Designing a nanobody against ribosomal protein eL20

A proline, its ring locked onto the backbone, stands at the start of a helical stretch near the end of the target chain. Small side chains follow it, then an arginine and a lysine, and a pair of strands lies alongside. This surface belongs to large ribosomal subunit protein eL20 from a Euryarchaeota archaeon, and the binder is a nanobody of 122 residues. Every structure and every change in affinity described here comes from a computer model, with nothing measured in a lab.

The target sequence, possibly one domain of the protein: MPMKVFRVKGTFPMGRSRKQPFEKEIAAEDEARAREILMSDLGSKHGAPRRRITIASVEEVSPAEVTSSLARAKAGIE

The starting nanobody: QVQLVESGGGLVQAGGSLRLSCAASGRTDNIYAMGWFRQAPGKERDIVAAILWASGNPYYADSVKGRFTISRDNAKNTVYLQMNSLKPEDTAVYYCNALSYHPGTGQLGGSWGQGTQVTVSS

Folding the sequences together gives this model.
């Protein structure tokens, strides 16, 4: 089962009326799984309820774009 | 954490060939892609080639297409760069890197090797 990398963009609530933008690359089997991972992460880290998370786009990172992901990836332990 | 060790660099005359190897060890179960970058003196580190680990689909920078071939051996967790028709402008330190993922969180992480020198003389 091949893993894919998705670039997910959107907003989540921070404070009373502020919406915080996010952009994150996530490895997952498909788009539905990537959305689930992201929503769980935002809920865990920021207390954002799922219905207040707005996902503006989910795009699979193309094979050509994997070079940017390779160049930008942080060391595993830092 | 993935550890990467490059080998195969050296001095070669223009028109010659070299084959670089990069062996991955440690937590290799979740490698998504591996790649080769290079850095010439006074220049930024640039992409040379990359390969998706599961499929073997390659990507090449325009400057090396037709001359370099990236391949991998999943059983040995090793990526290779076959470099043919070498030119003096290919002179650089060549770095292997790997993009891994955490299977539970989908988080991406990277590892870089220490580099291997390739010098192409005219």
């Amino acid at each position: 089962m091949p893993m894919k990398v998705f670039r997910v963009k959107g907003t989540f609530p921070m404070g009373r009326s502020r919406k915080q933008p996010f952009e994150k690359e996530i490895a997952a089997e498909d788009e539905a799984r990537a959305r689930e991972i992201l929503m769980s992460d935002l809920g865990s880290k920021h207390g954002a309820p799922r219905r207040r998370i707005t996902i503006a786009s989910v795009e699979e990172v193309s094979p050509a774009e994997v070079t940017s992901s390779l160049a930008r990836a942080k060391a595993g332990i830092e | 954490q993935v550890q990467l060790v490059e080998s195969g660099g050296g001095l070669v005359q223009a028109g010659g060939s070299l084959r670089l190897s990069c062996a991955a060890s440690g937590r290799t179960d979740n490698i998504y892609a591996m790649g080769w970058f290079r850095q010439a003196p006074g220049k930024e580190r640039d992409i040379v080639a990359a390969i998706l680990w599961a499929s073997g689909n390659p990507y090449y920078a325009d400057s090396v297409k037709g001359r370099f071939t990236i391949s991998r051996d999943n059983a040995k967790n090793t990526v290779y760069l076959q470099m043919n028709s070498l030119k003096p402008e290919d002179t650089a330190v060549y770095y292997c890197n790997a993009l891994s993922y955490h299977p539970g969180t989908g988080q991406l992480g990277g590892s870089w090797g220490q580099g291997t020198q390739v010098t192409v003389s005219s």

Numbering runs sequentially along each chain, with no antibody scheme. At the start, the nanobody's CDR1 and CDR2 loops cover the area around the target's Pro63 and Val66. Its framework residues Phe37 and Ile47 rest further along the helical stretch, and CDR3 reaches across to the target's strand residues Val5, Glu25 and Ala27. Each round applies substitutions to the current lead, the best design so far, and is compared with it.

Round 1 combines D29S in CDR1 with L108I and G110V in CDR3. Asp29 has no steady contact, Leu108 lies against the target's Val5 and Glu25, and Gly110 hydrogen bonds to the backbone of the target's Lys74 and Gly76. Predicted affinity is higher, and this design becomes the current lead.

Ser29 stays free, Ile108 adds the target's Ala27 and Lys74 to the old contacts, and Val110 trades the hydrogen bonds for packing against Lys74. The whole nanobody shifts, bringing its Phe37 onto the target's Ser68 and its Glu44 into a salt bridge with Arg72, while its Leu99 moves from Leu70 to Val66. The branched side chains may favor this new seating, but no single substitution can take the credit.

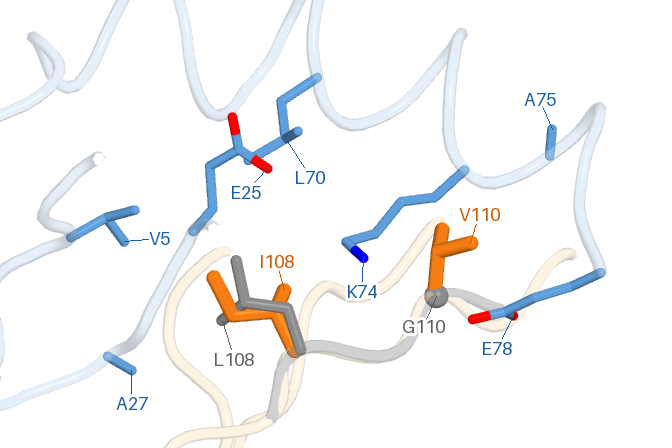
L108I and G110V near the target's Val5, Glu25, Ala27 and Lys74, with old side chains in gray, new ones in orange and target residues in blue. Dashes in these pictures mark polar contacts in a single prediction; the description keeps to bonds found in a majority of the models.

Round 2 tries H102N, at a CDR3 histidine with no steady hold on the target. Predicted affinity is essentially unchanged, so the lead stays. The asparagine finds no partner either, which probably explains why the exchange matters so little.

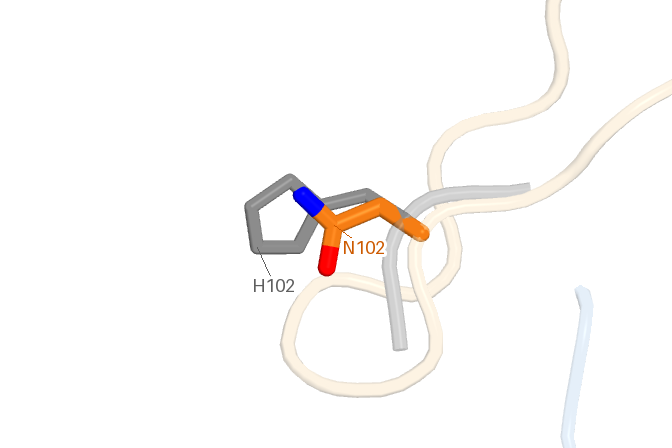
H102N, with no target residue close enough to draw.

In round 3, Y32I replaces a CDR1 tyrosine that spans the target's Met3, Val5 and Val66. The result is a much lower predicted affinity. Isoleucine keeps only Val5. Elsewhere the nanobody's Leu99 regains Leu70, but its Phe37 leaves Ser68, its Tyr59 leaves Pro63, and the salt bridge from Glu44 breaks. A short, branched side chain apparently cannot bridge strand and helix as the ring does.

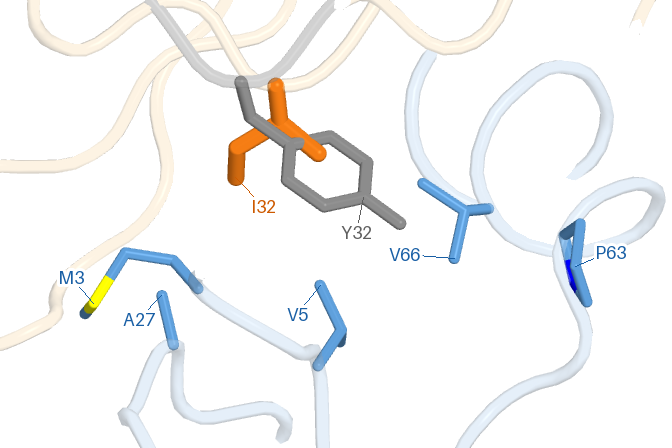
Y32I beside the target's Met3, Val5 and Val66.

Round 4 makes L99I in CDR3, where the leucine sits on the target's Val66, Thr67 and Ala71. Predicted affinity rises, and Ile99 is carried forward. It touches the same residues, so the contacts alone do not explain the gain. Isoleucine branches closer to the backbone, which may fit this shallow surface better or steady the loop.

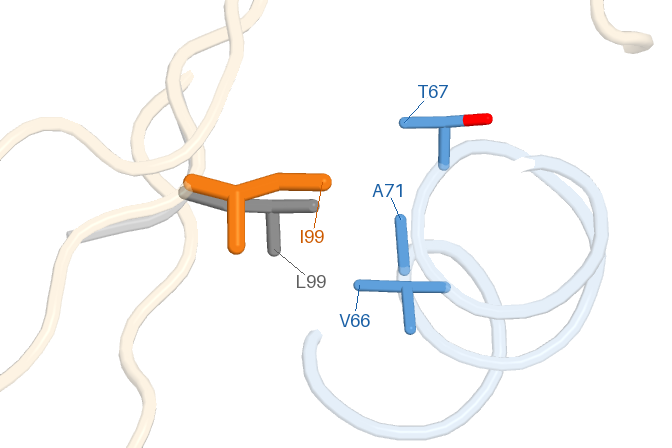
L99I against the target's Val66, Thr67 and Ala71.

Round 5 applies Y32I to the new lead, in which Tyr32 touches the target's Val5 and Val66. Predicted affinity falls steeply. Again the isoleucine holds Val5 and misses Val66, and again the nanobody's Phe37 and Tyr59 lose Ser68 and Pro63. The same pattern on two backgrounds suggests that the tyrosine helps seat the nanobody along the helix.

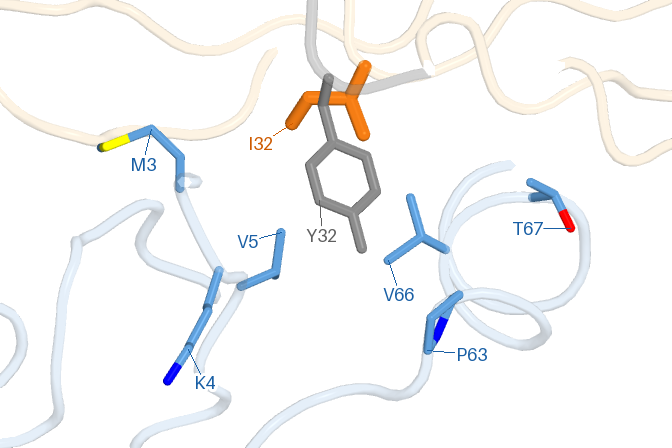
Y32I with the target's Val5, Pro63 and Val66 nearby.

Round 6 tests S100T, at a CDR3 serine that makes no lasting contact. The model gives about the same affinity, and the lead is unchanged. Threonine also stays clear of the target, so its extra methyl group seems to have nothing to press against.

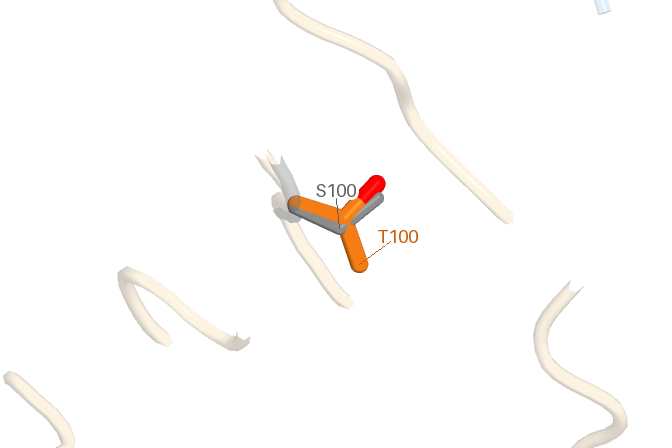
S100T, with no target residue within drawing range.

Round 7 returns to H102N, with His102 still away from the target. Predicted affinity holds level and the substitution is not kept. As before, Asn102 makes no steady contact.

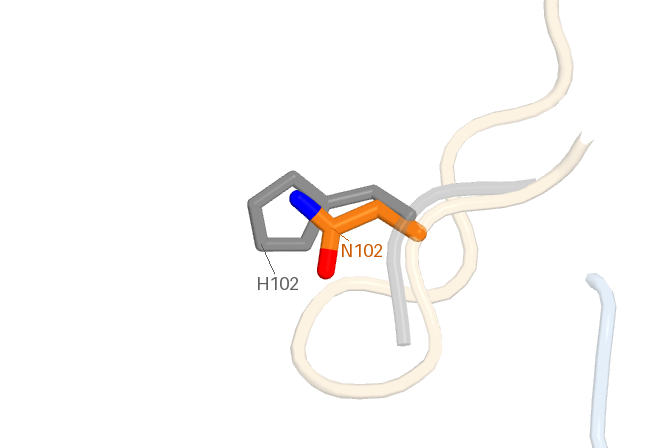
H102N, shown without target residues because none lies close enough.

Round 8 brings together Y59M in CDR2 and T105V and G106M in CDR3. Tyr59 covers the target's Pro63 and Ala64, Thr105 grazes Ile26 and Ile37, and Gly106 forms a backbone hydrogen bond with Ala27. The variant's predicted affinity is far lower.

Met59 keeps the tyrosine's partners and adds Thr67, while Val105 only brushes Ile37. Met106 lies against the target's Lys24, Ile26, Leu38 and Asp41, but the bond to Ala27 is gone. The new packing may not make up for that bond, or for the loss of a flat ring against the proline. This round cannot separate the possibilities.

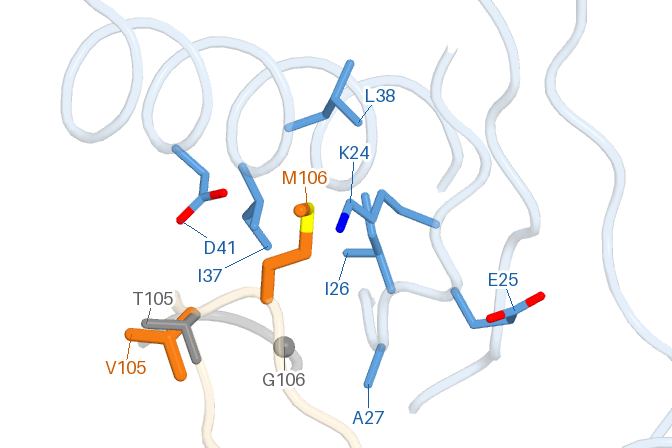
G106M and T105V near the target's Lys24, Ile26, Ala27, Ile37, Leu38 and Asp41.

Round 9 consists of A33I in CDR1 with I108T and V110P in CDR3. Ala33 is just within reach of the target's Thr67, Ile108 rests on Val5 and Glu25, and Val110 meets Ala71 and Lys74. Predicted affinity drops sharply, and the model cannot place the nanobody with confidence, so there are no new contacts to read. Threonine makes a hydrophobic contact more polar and proline constrains the backbone. Either could contribute, as could the added bulk at 33.

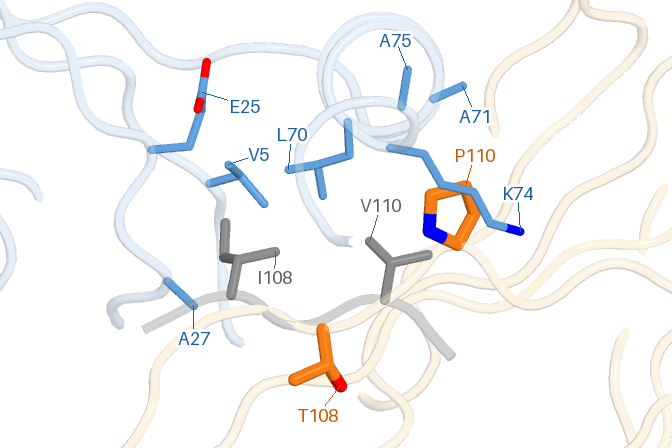
V110P and I108T near the target's Val5, Glu25, Ala71 and Lys74.

In round 10 the substitutions are L52S, H102F and I108Y. Leu52, in CDR2, leans on the target's Pro63, His102 is free, and Ile108 contacts Val5 and Glu25. This gives a much lower predicted affinity and no dependable binding orientation. Serine may be too small and polar to cover the proline, or tyrosine too large for the space by the strands.

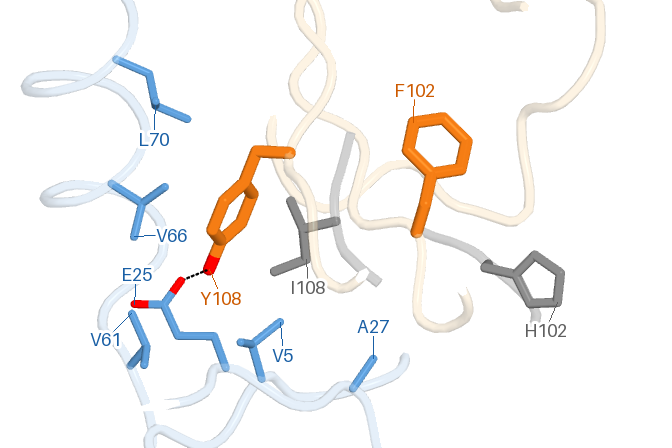
I108Y and H102F, with the target's Val5, Glu25, Ala27 and Val66.

Round 11 joins A33L and Y59M with N97L at the base of CDR3. Ala33 and Asn97 only skim the target's Thr67 and Ala71 respectively, and Tyr59 lies over Pro63 and Ala64. Predicted affinity is well below the lead's.

Leu33 lightly meets Pro63 and Thr67, Met59 keeps the old contacts, and Leu97 settles on Ala71. However, the nanobody's Phe37 and Ile47 both leave Ser68, and its Asp46 loses a salt bridge with Arg72. The larger side chains may lift the framework off the helix. Y59M, shared with round 8, is also a suspect.

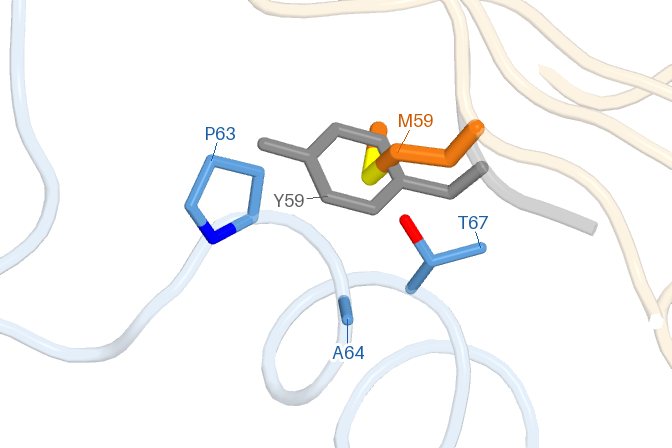
Y59M beside the target's Pro63, Ala64 and Thr67.

Round 12 makes G109Y, at a CDR3 glycine with no steady target contact. Predicted affinity barely moves, and the lead stands. Even the large tyrosine ring finds no partner, which suggests that this position faces away from the interface.

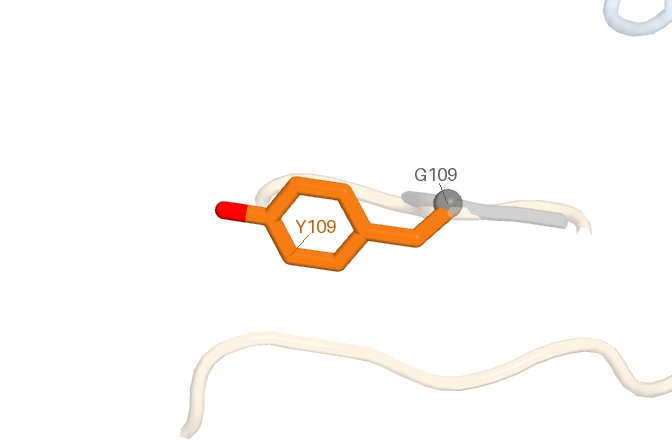
G109Y, with no target residue near enough to show.

Round 13 changes a residue in each CDR, with Y32L, A54W and G104M. Tyr32 contacts the target's Val5 and Val66, Ala54 is free, and Gly104 passes close to Arg33 and Ile37. A large fall in predicted affinity follows.

Leu32 only grazes Met3, Val5 and Ala27. Trp54 reaches the target's Met1 and Pro2, Met104 makes no steady contact, and the nanobody's Phe37 comes off Ser68. Losing both Val66 and Ser68 echoes Y32I, so position 32 is a likely cause, though it is not isolated here.

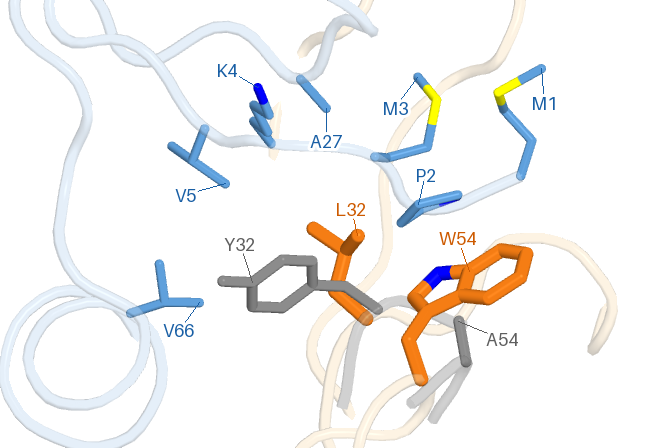
Y32L and A54W near the target's Met1, Pro2, Met3, Val5 and Val66.

Round 14 introduces A50K in CDR2 with Y101D and G106L in CDR3. Ala50 sits against the target's Thr67, Tyr101 against Met3 and Ala27, and Gly106 bonds to the backbone of Ala27. Predicted affinity is far lower, and the model settles on no reliable arrangement. Lysine and aspartate both put charge where uncharged surfaces met, a plausible cost, although the leucine may share the blame.

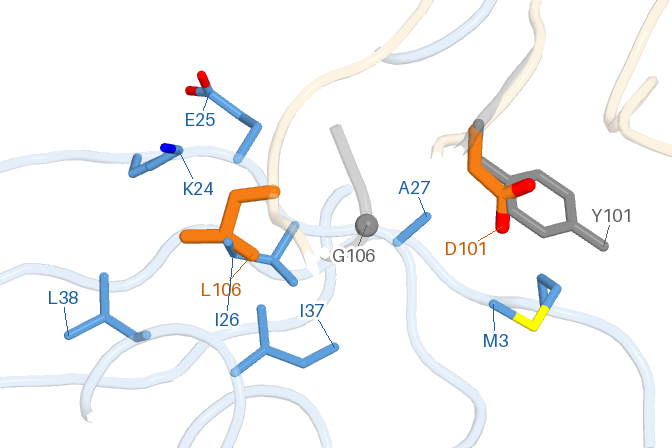
G106L and Y101D, laid onto the earlier design's pose, near the target's Met3, Ile26, Ala27 and Ile37.

Round 15 tests G106M alone, replacing the glycine whose backbone pairs with the target's Ala27. Predicted affinity is about the same, so the lead keeps its glycine. This time Met106 preserves the hydrogen bond while touching Met3, Ala27 and Ile37, and the nanobody's Ile108 gains a backbone bond with Glu25. The position evidently has room for methionine, so that substitution by itself does not explain round 8. The added contacts bring no clear benefit.

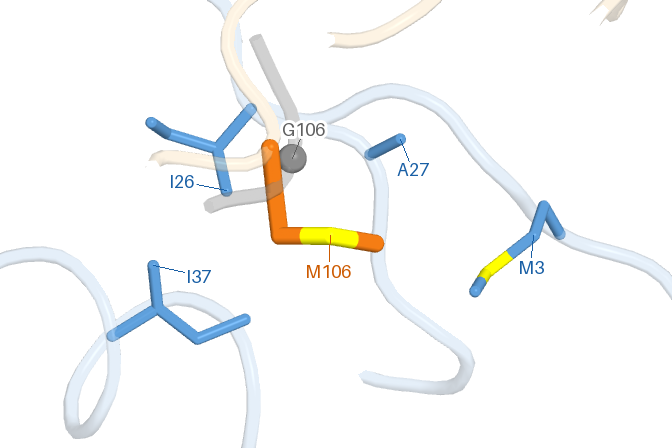
G106M among the target's Met3, Ile26, Ala27 and Ile37.

Round 16 combines S100T, Y101M and G109Y, all in CDR3. Of the old residues only Tyr101 has steady contacts, with the target's Met3 and Ala27. Predicted affinity comes out higher, and all three substitutions enter the lead.

Met101 touches Ala27, while Thr100 and Tyr109 remain free. The backbone of the nanobody's Gly104 gains a hydrogen bond to the target's Arg33, and Tyr32 releases Val5 but keeps Val66. A flexible methionine may let the loop settle closer to Arg33. Since S100T and G109Y were each neutral alone, Y101M is the natural candidate, but the gain could depend on the combination.

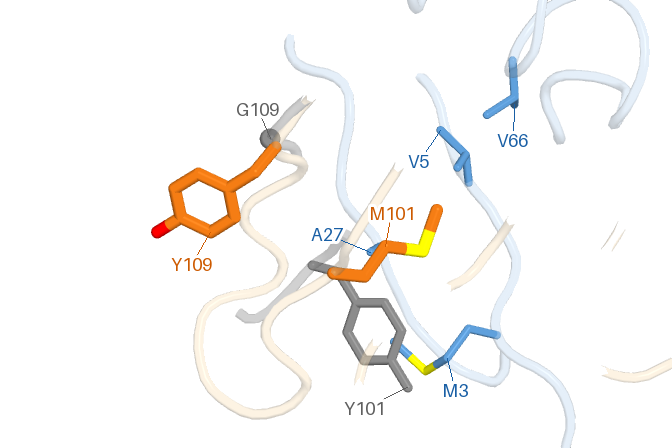
Y101M and G109Y, with the target's Met3, Val5, Ala27 and Val66.

Round 17 applies Y32Q, L52A and Y59F. Tyr32 rests on the target's Val66, Leu52 on Pro63, and Tyr59 on Pro63 and Ala64. The computed affinity is much lower, with no trustworthy placement of the nanobody. Glutamine removes a ring, alanine removes most of a side chain, and phenylalanine removes a hydroxyl. Together they probably leave the start of the helix poorly covered.

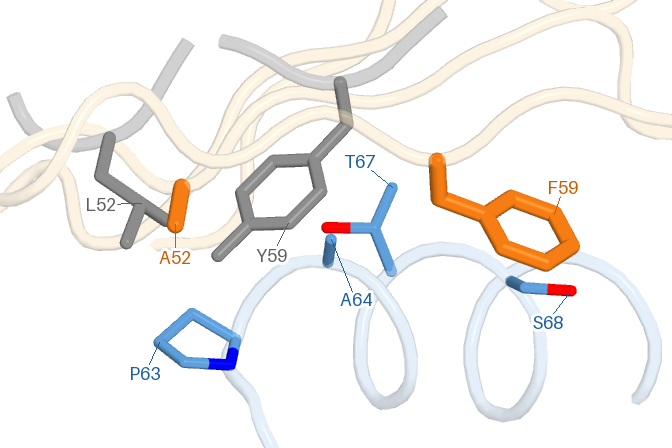
Y59F and L52A beside the target's Pro63, Ala64 and Thr67.

Round 18 tries L52F, I99Y and M101V. Leu52 contacts the target's Pro63, Ile99 lies on Val66, Thr67 and Ala71, and Met101 meets Ala27. Predicted affinity declines steeply, and the orientation is too uncertain to assign contacts. The rings may crowd spaces that suit aliphatic side chains, or valine may fall short of Ala27.

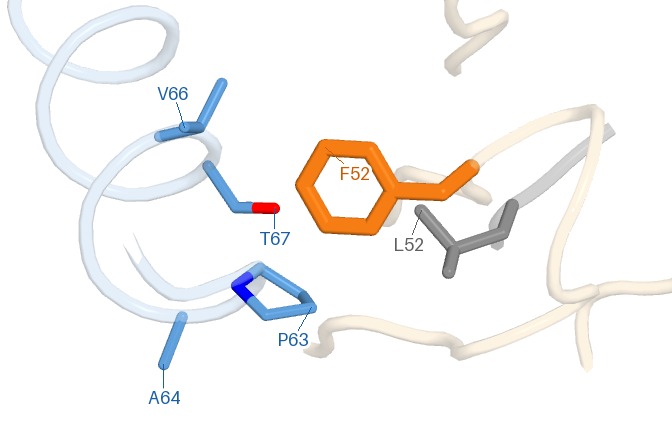
L52F near the target's Pro63, Ala64, Val66 and Thr67.

The best design is the lead from round 16, carrying D29S, L99I, S100T, Y101M, L108I, G109Y and G110V. Its predicted affinity is far higher than that of the starting nanobody, and the model is confident about its interface.

Its sequence: QVQLVESGGGLVQAGGSLRLSCAASGRTSNIYAMGWFRQAPGKERDIVAAILWASGNPYYADSVKGRFTISRDNAKNTVYLQMNSLKPEDTAVYYCNAITMHPGTGQIYVSWGQGTQVTVSS

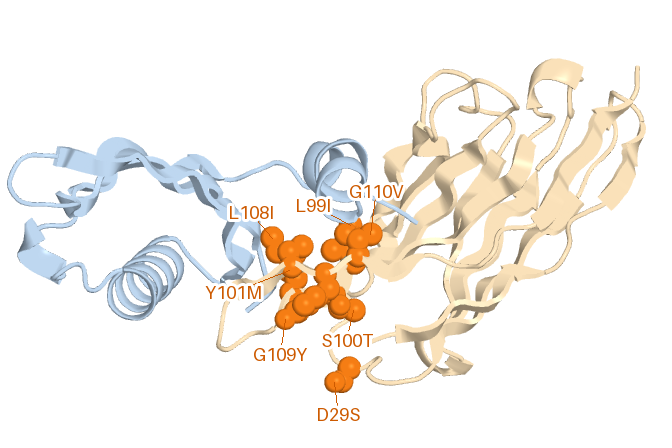
The whole final complex, with the target in pale blue, the nanobody in pale orange and the side chains that differ from the start as orange spheres.

The predictions favor a binder that covers the target's helical stretch with closely fitted, largely hydrophobic side chains. The clearest preferences, each tested alone, are tyrosine over isoleucine at 32, reaching the target's Val66, and isoleucine over leucine at 99, lying on Val66, Thr67 and Ala71. Leu52 and Tyr59 cover Pro63, and the small Ala50 fits against Thr67, though these were only changed in combinations. Further along, the framework's Phe37 and Ile47 meet Ser68, its acidic Glu44 and Asp46 pair with Arg72, and Val110 and Trp112 rest on Ala71 and Ala75.

By the strands, the favored design uses branched Ile108 against the target's Val5, Glu25, Ala27 and Lys74, flexible Met101 against Ala27, and backbone hydrogen bonds from Gly106 to Ala27 and Gly104 to Arg33. Binder positions 100, 102 and 109 tolerate the substitutions tried, with little to gain individually. The predictions argue against giving up the ring at 32 and, less directly, against charge at 50 or 101, extra bulk at 33 or 99, and changes that pull the framework away from the target's Ser68 and Arg72.